Biochemist: A lone tryptophan sits in a loop of this target, a Strongyloidea protein identified by orthology as dual specificity protein phosphatase 19, or possibly one domain of it.

The target sequence is: MCCVSVQTFSLSHSAFSGVSKRRQKKVERAARMGFVVDLEPDLQLAKICPGLYLGSQDVAGDLSILQSEGITHIANCATGVPNYYPKKFKYLSLEVLDLPWTDIVHDFPKVHGFIKNCVDNGGKVLVHCNAGISRAATFVISYLMAYHHMPLQLALETVKKARPKVRPNVGFMKQLASFEQSLRT

The starting minibinder is: EPSYFEGIKNPKARERADKAAEAVERAYREKGPLTAKEIYKILDRELRKYGMEFEEVLPYFLNI

Here is the predicted structure of the unmutated complex.
Amino acid sequence: MCCVSVQTFSLSHSAFSGVSKRRQKKVERAARMGFVVDLEPDLQLAKICPGLYLGSQDVAGDLSILQSEGITHIANCATGVPNYYPKKFKYLSLEVLDLPWTDIVHDFPKVHGFIKNCVDNGGKVLVHCNAGISRAATFVISYLMAYHHMPLQLALETVKKARPKVRPNVGFMKQLASFEQSLRT
Amino acid sequence: EPSYFEGIKNPKARERADKAAEAVERAYREKGPLTAKEIYKILDRELRKYGMEFEEVLPYFLNI
Repeated sequence: MCCVSVQTFSLSHSAFSGVSKRRQKKVERAARMGFVVDLEPDLQLAKICPGLYLGSQDVAGDLSILQSEGITHIANCATGVPNYYPKKFKYLSLEVLDLPWTDIVHDFPKVHGFIKNCVDNGGKVLVHCNAGISRAATFVISYLMAYHHMPLQLALETVKKARPKVRPNVGFMKQLASFEQSLRT
Repeated sequence: EPSYFEGIKNPKARERADKAAEAVERAYREKGPLTAKEIYKILDRELRKYGMEFEEVLPYFLNI
């Protein structure tokens, strides 16, 4: 696991004590390869607007938090992160890499439709990636631009107000700027 | 410019990741935005030069 934000929705010793043997093995392998791994979970379930939430894979794996908020739909935007509760939520799964060169705009129509269908039917959707900082945030920002008619800067500020650690990578920011122009034509 | 792999503290491992990313950047300059499959193929090829199996490090490599 790469670094996650220091801000968490709920900091619980019971969640902390749940570090599994499988997660321990991943940490050990990553350390051998020279990666830094942060074991503290990020459990923030950030409400962006009615029915639309943003978070990391950690909150996506926390059934109690998801059920407490009434989540019904999950957009999993991270390569290699499992759908943790496939019998309990409706999933959209995407293979998206958090790299500046990744074509993320290609997936906007699919993710936007999933969000809109959920919200229009009174559901609540979590959009997540691994850290909830770049990939998932980009999809949420683009949805606000397309469906709430927000300029890029306002959409970014809205999402950052709810989740301050949000920082789409530079390539995604360039693609969002181009997307803004495409919405005006 | 700062590396997108700043979470990698080992200097040799970070250097290897940065070199793999340079190959992706070259493909991007030639073709524009790339699919995940295209990026995967380039990174896998480059990391194998250092004995790294990309599938095992992918979640940690992209957890930025």

Structural biologist: All structures and binding outcomes here are computed predictions, not measurements. Each trial makes replacements in the reference, the best binder so far. The starting reference has no reliable pose on the target.

Biochemist: How do p.Ala36Arg, p.Ile39Phe and p.Asn63Trp look for binding?

Structural biologist: Poor; predicted binding deteriorates. They add bulk to the binder's second helix and its tail, but neither version docks convincingly, so contacts cannot explain the decline.

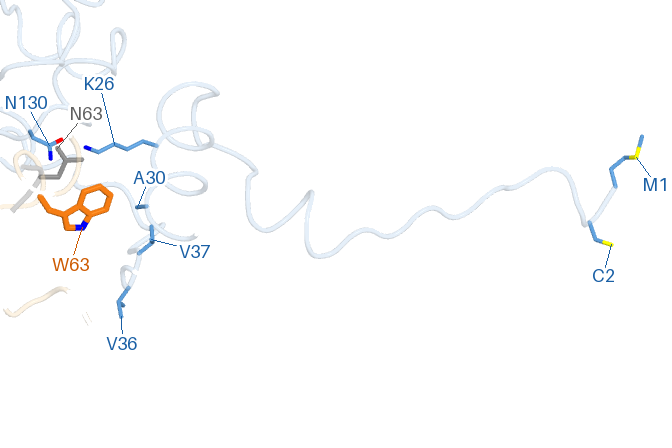
The p.Asn63Trp replacement, old side chain gray and new orange, with target residues including Lys26, Val36 and Asn130 in blue. The close-ups each come from a single predicted structure, whose polar contacts are dashed; a bond that most other predictions lack is treated as absent in the text.

Biochemist: Do p.Glu25Met and p.Val57Met sacrifice binding strength?

Structural biologist: Yes, predicted strength falls. With these methionines in its first and third helices, the binder still has no trustworthy placement to interpret.

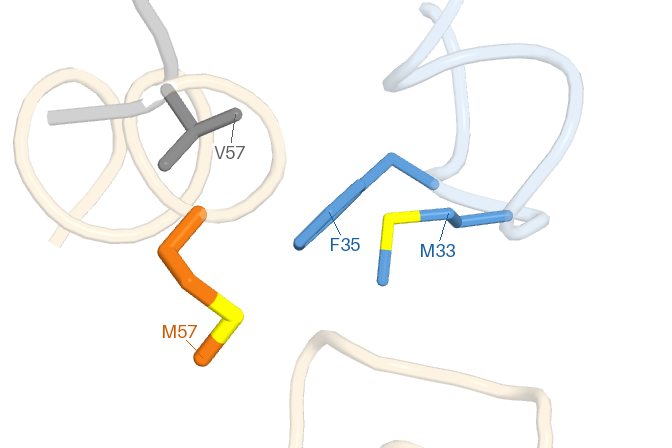
The p.Val57Met replacement with target Met33 and Phe35.

Biochemist: Is binding increased, decreased or unchanged by p.Gly7Leu and p.Leu43Tyr?

Structural biologist: Decreased, in the prediction. Larger side chains in the binder's opening loop and second helix leave the pose unresolved, and the starting design remains the reference.

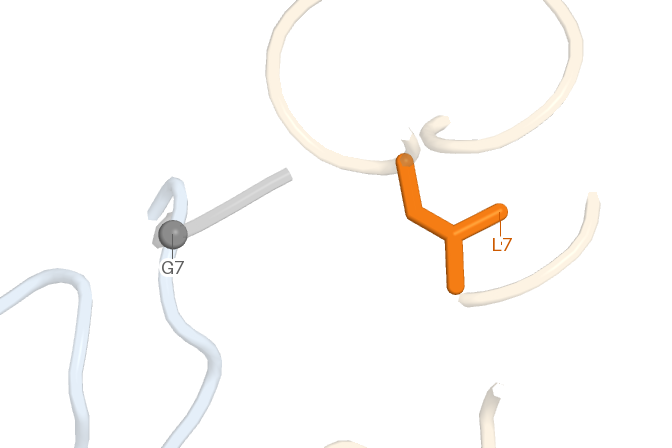
The p.Gly7Leu replacement, with the old binder overlaid on the new pose.

Biochemist: Tell me whether p.Leu62Asn and p.Ile64Arg affect binding.

Structural biologist: They seem to: predicted binding improves, and both enter the reference. A credible pose appears. In the binder's tail, Asn62 hydrogen-bonds to target Arg135 and the Thr79 backbone, while its own backbone bonds to target Asn130. Binder Arg64 forms a salt bridge with target Asp98, packs against Ile133 and Ser134, and hydrogen-bonds to the Arg167 backbone. Its main chain also bonds with that of target Ala131, Gly132 and Ile133, in the phosphate-binding loop. Polar side chains probably suit this region better than hydrocarbons, though neither replacement can take sole credit.

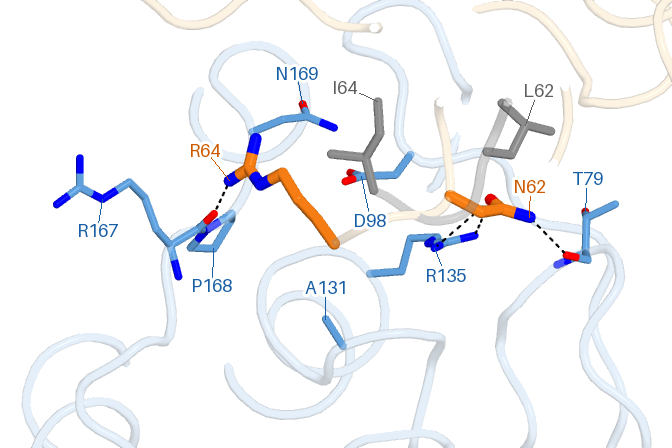
The p.Ile64Arg and p.Leu62Asn replacements with target Thr79, Asp98, Arg135 and Arg167, the old binder overlaid on the new pose.

Biochemist: Give a verdict on p.Ala36Ser and p.Glu56Asp: tighter, looser or the same?

Structural biologist: Much tighter, as modelled, and both are kept. Binder Ser36 retains alanine's packing against target Leu97 and adds hydrogen bonds to the Glu95 and Leu97 backbones, which a methyl group cannot make. In the binder's third helix, Glu56 only grazes target Arg29 and Ala30, whereas the shorter Asp56 forms a salt bridge with Arg29. Binder Lys9 and Phe54 also gain packing against target Gly34 and Leu97, respectively. Either replacement could drive the gain.

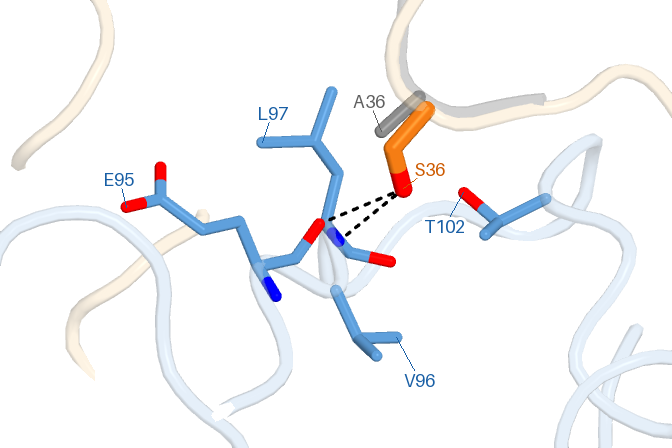
The p.Ala36Ser replacement with target Glu95, Val96, Leu97 and Thr102.

Biochemist: Does the variant with p.Glu25Asp, p.Tyr40Glu and p.Tyr60Phe bind less well than the reference?

Structural biologist: No, it is predicted to bind better, and becomes the reference. Binder Asp25 keeps glutamate's packing against the target's tryptophan, Trp101, and adds a hydrogen bond to it, a plausible source of the gain. Binder position 40 merely brushes target Leu97 either way. Binder Phe60 still rests against target Met33, but gives up tyrosine's hydrogen bond to that backbone and its packing with target Phe35.

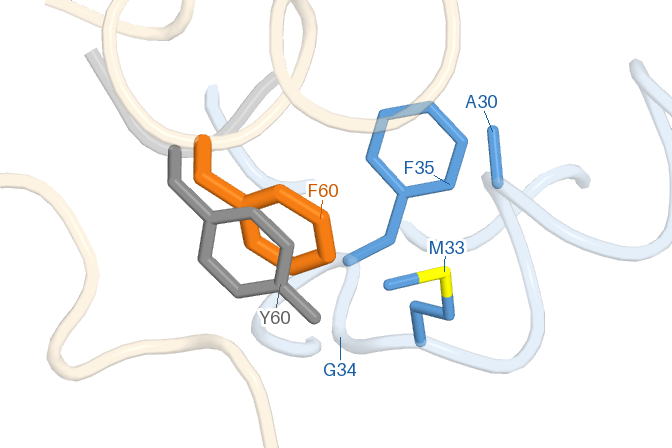
The p.Tyr60Phe replacement with target Ala30, Met33, Gly34 and Phe35.

Biochemist: How do p.Asp25Ser, p.Asn62Leu and p.Arg64Asn look?

Structural biologist: Very poor; predicted binding deteriorates sharply. Binder Ser25 loses the hydrogen bond to target Trp101, and Leu62 keeps only its backbone bond to target Asn130. Binder Asn64, short and neutral, loses the salt bridge to target Asp98 and just skims the phosphate-binding loop. Together these polar losses probably explain the drop.

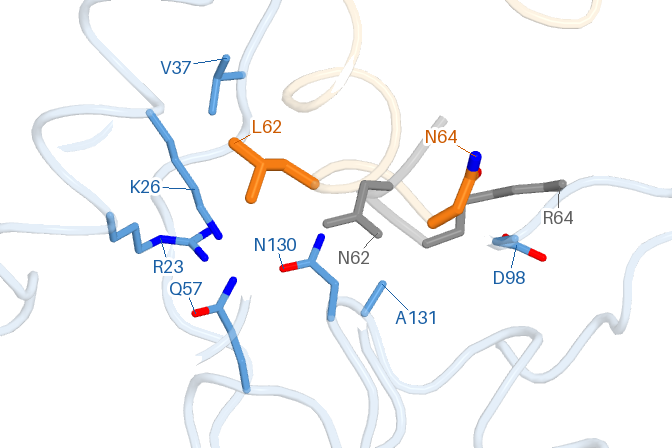
The p.Arg64Asn and p.Asn62Leu replacements with target Lys26, Asp98, Asn130 and Ala131.

Biochemist: Do p.Ile8Pro, p.Glu53Lys and p.Asp56Asn sacrifice strength?

Structural biologist: Yes, a great deal in the prediction, and the pose becomes uncertain. Neutralizing binder Asp56 removes the charge paired with target Arg29. In the reference, binder Ile8 scarcely reaches target Met33 and binder Glu53 has no stable partner, but proline's rigidity or the charge reversal could also matter.

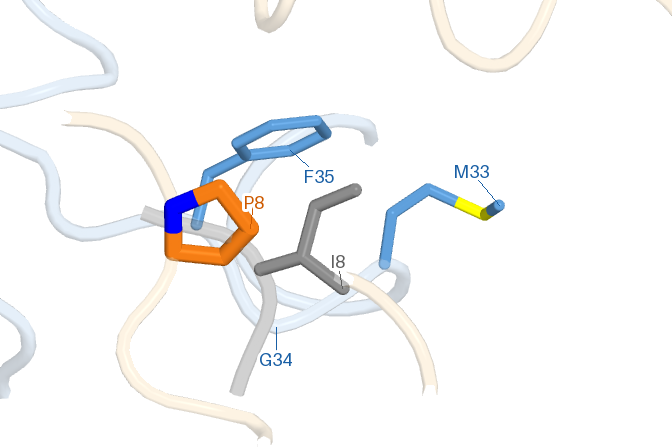
The p.Ile8Pro replacement with target Met33, Gly34 and Phe35.

Biochemist: Classify binding after p.Glu1Lys, p.Glu40Phe and p.Phe61Tyr.

Structural biologist: Greatly decreased, as computed. Binder Phe61 lies against target Leu97 and Leu99, whereas the tyrosine meets Leu99 and Pro100 in a shifted pose. Binder Tyr4 leaves target Pro100, and binder Leu58 trades target Thr79 for Leu99. Binder position 1 loses a faint contact with target Val170, while position 40 stays marginal. The added hydroxyl may suit this nonpolar patch badly, but its effect isn't isolated.

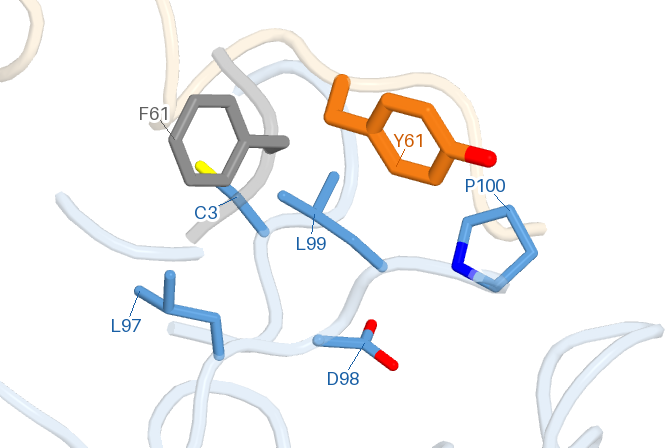
The p.Phe61Tyr replacement with target Leu97, Asp98, Leu99 and Pro100.

Biochemist: Do p.Ala13Lys and p.Phe61Leu affect binding?

Structural biologist: They don't appear to; the prediction is about level, and the reference stays. Binder Lys13 loses alanine's glancing contact with target Met33. Binder Leu61 keeps target Leu99 but lets go of Leu97, suggesting that a nonpolar side chain can serve here without a ring.

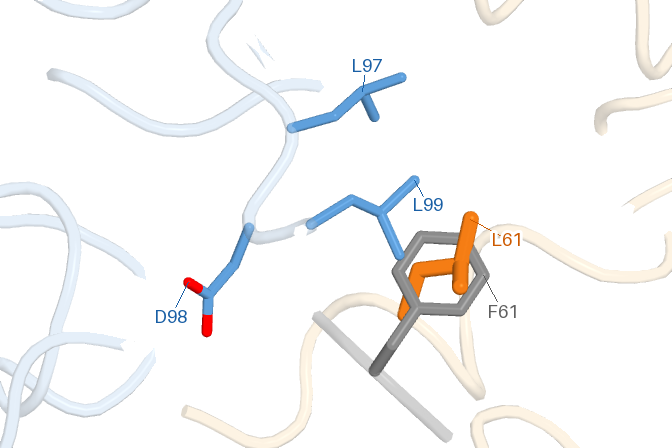
The p.Phe61Leu replacement with target Leu97, Asp98 and Leu99.

Biochemist: What is the verdict on p.Ile39Met and p.Arg64Leu?

Structural biologist: Far looser predicted binding, with no dependable pose. In the reference, binder Ile39 nestles among target Leu97, Trp101 and Thr102, where flexible methionine may fit less well. Leucine at binder position 64 cannot form arginine's salt bridge with target Asp98. Both ends of the interface change, so the blame is uncertain.

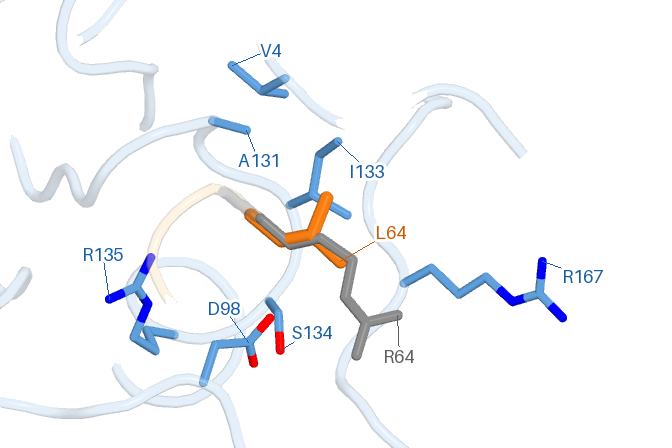
The p.Arg64Leu replacement with target Asp98, Ile133, Ser134 and Arg167.

Biochemist: Does the variant with p.Asp25Gln, p.Thr35Ser and p.Asn62Leu bind less well?

Structural biologist: Yes, less well by prediction. Binder Gln25 stays against target Trp101 without the hydrogen bond, and binder Leu62 loses asparagine's bonds to target Thr79, Asn130 and Arg135. Binder position 35 hardly meets target Asp103 in either form, so the missing hydrogen bonds are the likelier cause.

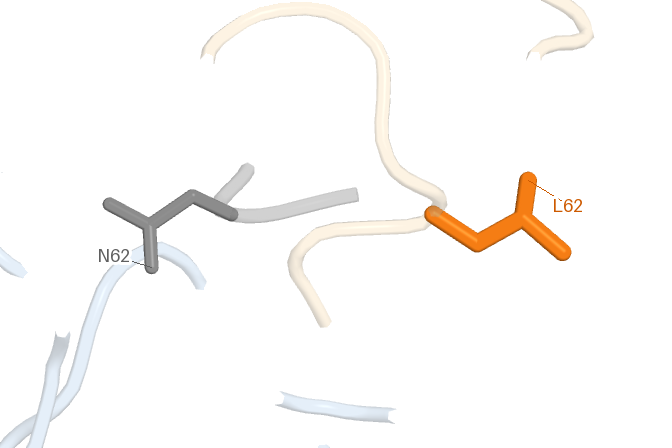
The p.Asn62Leu replacement, with the old binder overlaid on the new pose.

Biochemist: How do p.Phe54Trp and p.Arg64Phe look for binding?

Structural biologist: Very poor; modelled binding falls steeply. Binder Trp54 still contacts target Leu97, but Phe64 leaves target Asp98 and the phosphate-binding loop for Val6. The pose moves, and binder Asn62 loses its bonds to target Thr79 and Asn130. New contacts, including a salt bridge from binder Lys37 to target Glu95, apparently cannot make up for the displaced tail.

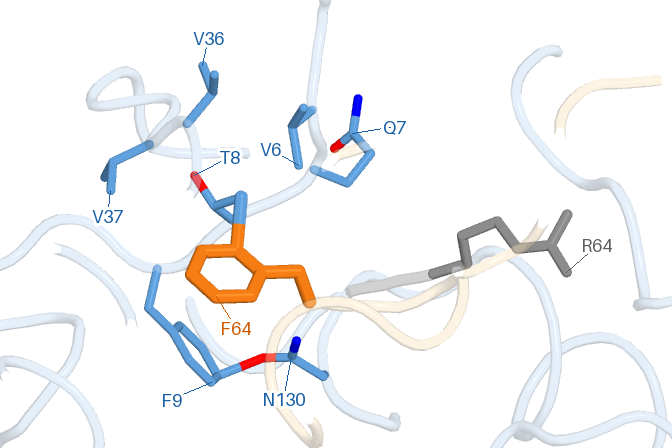
The p.Arg64Phe replacement with target Val6, Phe9, Val36 and Asn130, the old binder overlaid on the new pose.

Biochemist: Do p.Tyr28Met and p.Ser36Asp cost binding strength?

Structural biologist: Yes, the predicted cost is large, and the binder no longer docks reliably. Binder Tyr28 normally lies against target Trp101, and methionine lacks its flat ring. Binder Ser36 bonds to the target's Glu95 and Leu97 backbones; aspartate lacks its donor hydroxyl and brings negative charge to an acidic loop. Either could be responsible.

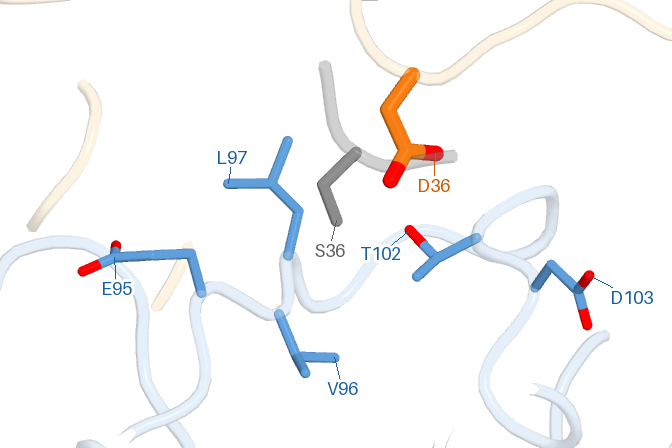
The p.Ser36Asp replacement with target Glu95, Leu97, Thr102 and Asp103.

Biochemist: How would you classify binding with p.Ser3Asp, p.Thr35Ser and p.Glu53Ser?

Structural biologist: Increased, in the prediction, and all three join the reference. They lie in binder loops: positions 3 and 53 have no lasting target contact before or after, and position 35 still only grazes target Asp103. Binder Glu1 gains packing against target Val170, but the contacts don't clearly explain the improvement.

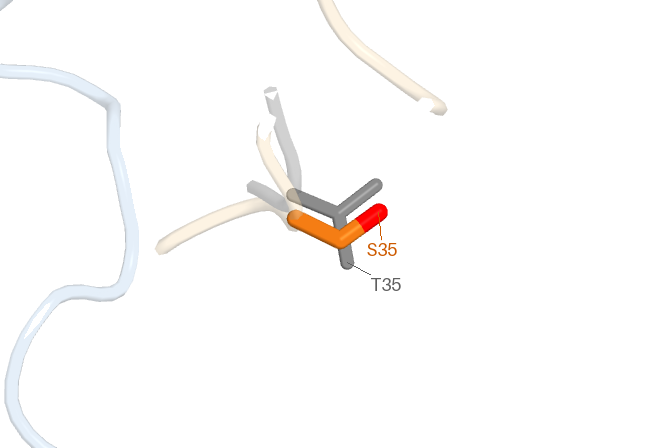
The p.Thr35Ser replacement, with no target residue near enough to draw.

Biochemist: Tell me whether p.Glu40Asp, p.Phe54Leu and p.Glu55Lys affect binding.

Structural biologist: They seem to: predicted binding weakens greatly. In the binder's third helix, Leu54 loses phenylalanine's packing against target Leu97, perhaps for lack of reach, and Lys55 loses glutamate's backbone hydrogen bond to target Arg29. Binder position 40 remains peripheral, making those two the stronger suspects.

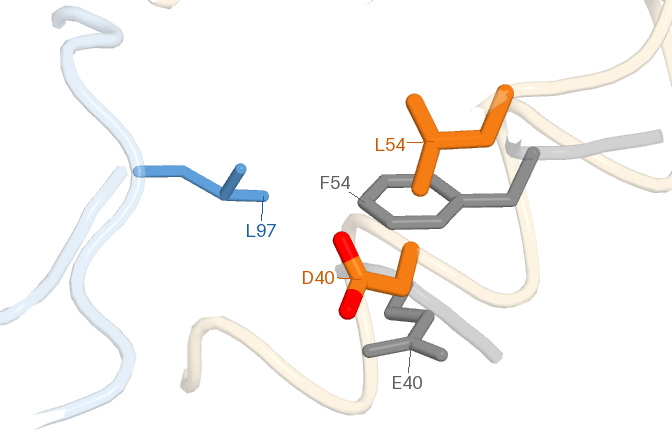
The p.Phe54Leu and p.Glu40Asp replacements with target Leu97.

Biochemist: Tighter, looser or the same with p.Glu1Gln, p.Asp25Gln and p.Asn62Leu?

Structural biologist: Much looser, as modelled. Binder Gln1 leaves target Val170, Gln25 lacks the hydrogen bond to target Trp101, and binder Phe60 loses target Met33. Binder Leu62 packs against target Lys26 and Asn130 and keeps its backbone bond to the latter, but forfeits the bonds to target Thr79 and Arg135. Extra packing seems a poor exchange for those interactions.

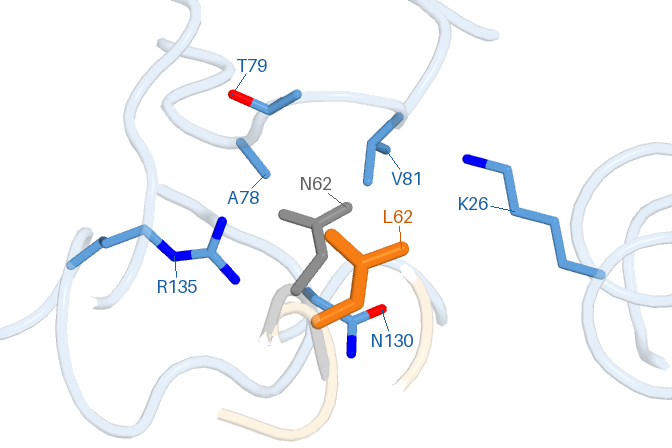
The p.Asn62Leu replacement with target Lys26, Thr79, Asn130 and Arg135.

Biochemist: Does the variant with p.Ile39Leu and p.Phe61Met bind less well than the reference?

Structural biologist: Yes, it is expected to bind less well. Both keep their target partners: Leu97, Trp101 and Thr102 for binder position 39, and Leu99 for position 61. Yet binder Phe60 loses target Phe35, and the tail loses backbone hydrogen bonds to target Arg135 and Gly132. Altered side-chain shapes may disturb the fit further away.

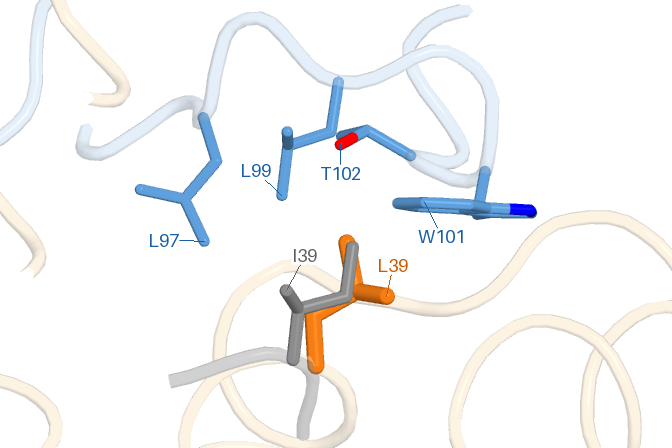
The p.Ile39Leu replacement with target Leu97, Leu99, Trp101 and Thr102.

Biochemist: Which design comes out best overall?

Structural biologist: The one carrying p.Ser3Asp, p.Glu25Asp, p.Thr35Ser, p.Ala36Ser, p.Tyr40Glu, p.Glu53Ser, p.Glu56Asp, p.Tyr60Phe, p.Leu62Asn and p.Ile64Arg. It is predicted to bind far better than the start, with a confidently modelled interface.

Its sequence is: EPDYFEGIKNPKARERADKAAEAVDRAYREKGPLSSKEIEKILDRELRKYGMSFEDVLPFFNNR

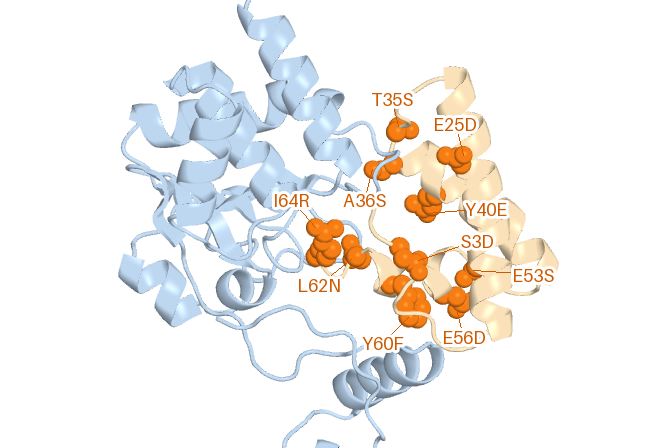
The whole final complex, target pale blue and binder pale orange, with side chains that differ from the start as orange spheres.

Biochemist: What does this target want from a binder?

Structural biologist: The replacements come in groups, so individual preferences are inferences. The predictions favor a polar binder tail, with Asn62 hydrogen-bonding to target Thr79 and Arg135, and Arg64 pairing with target Asp98 while its backbone engages the phosphate-binding loop. They also favor a small hydroxyl at binder position 36 for the target's Glu95 and Leu97 backbones, and aspartate at binder position 56 for target Arg29.

Around target Trp101, they favor the binder's hydrogen-bonding Asp25, aromatic Tyr28 and branched Ile39. Target Leu97 and Leu99 suit nonpolar partners: phenylalanine at binder position 54, and phenylalanine or leucine at 61. The predictions argue against binders with hydrophobic residues at 62 or 64, neutral ones at 56 or 64, aspartate at 36, or side chains at 25 that give up the hydrogen bond to the tryptophan.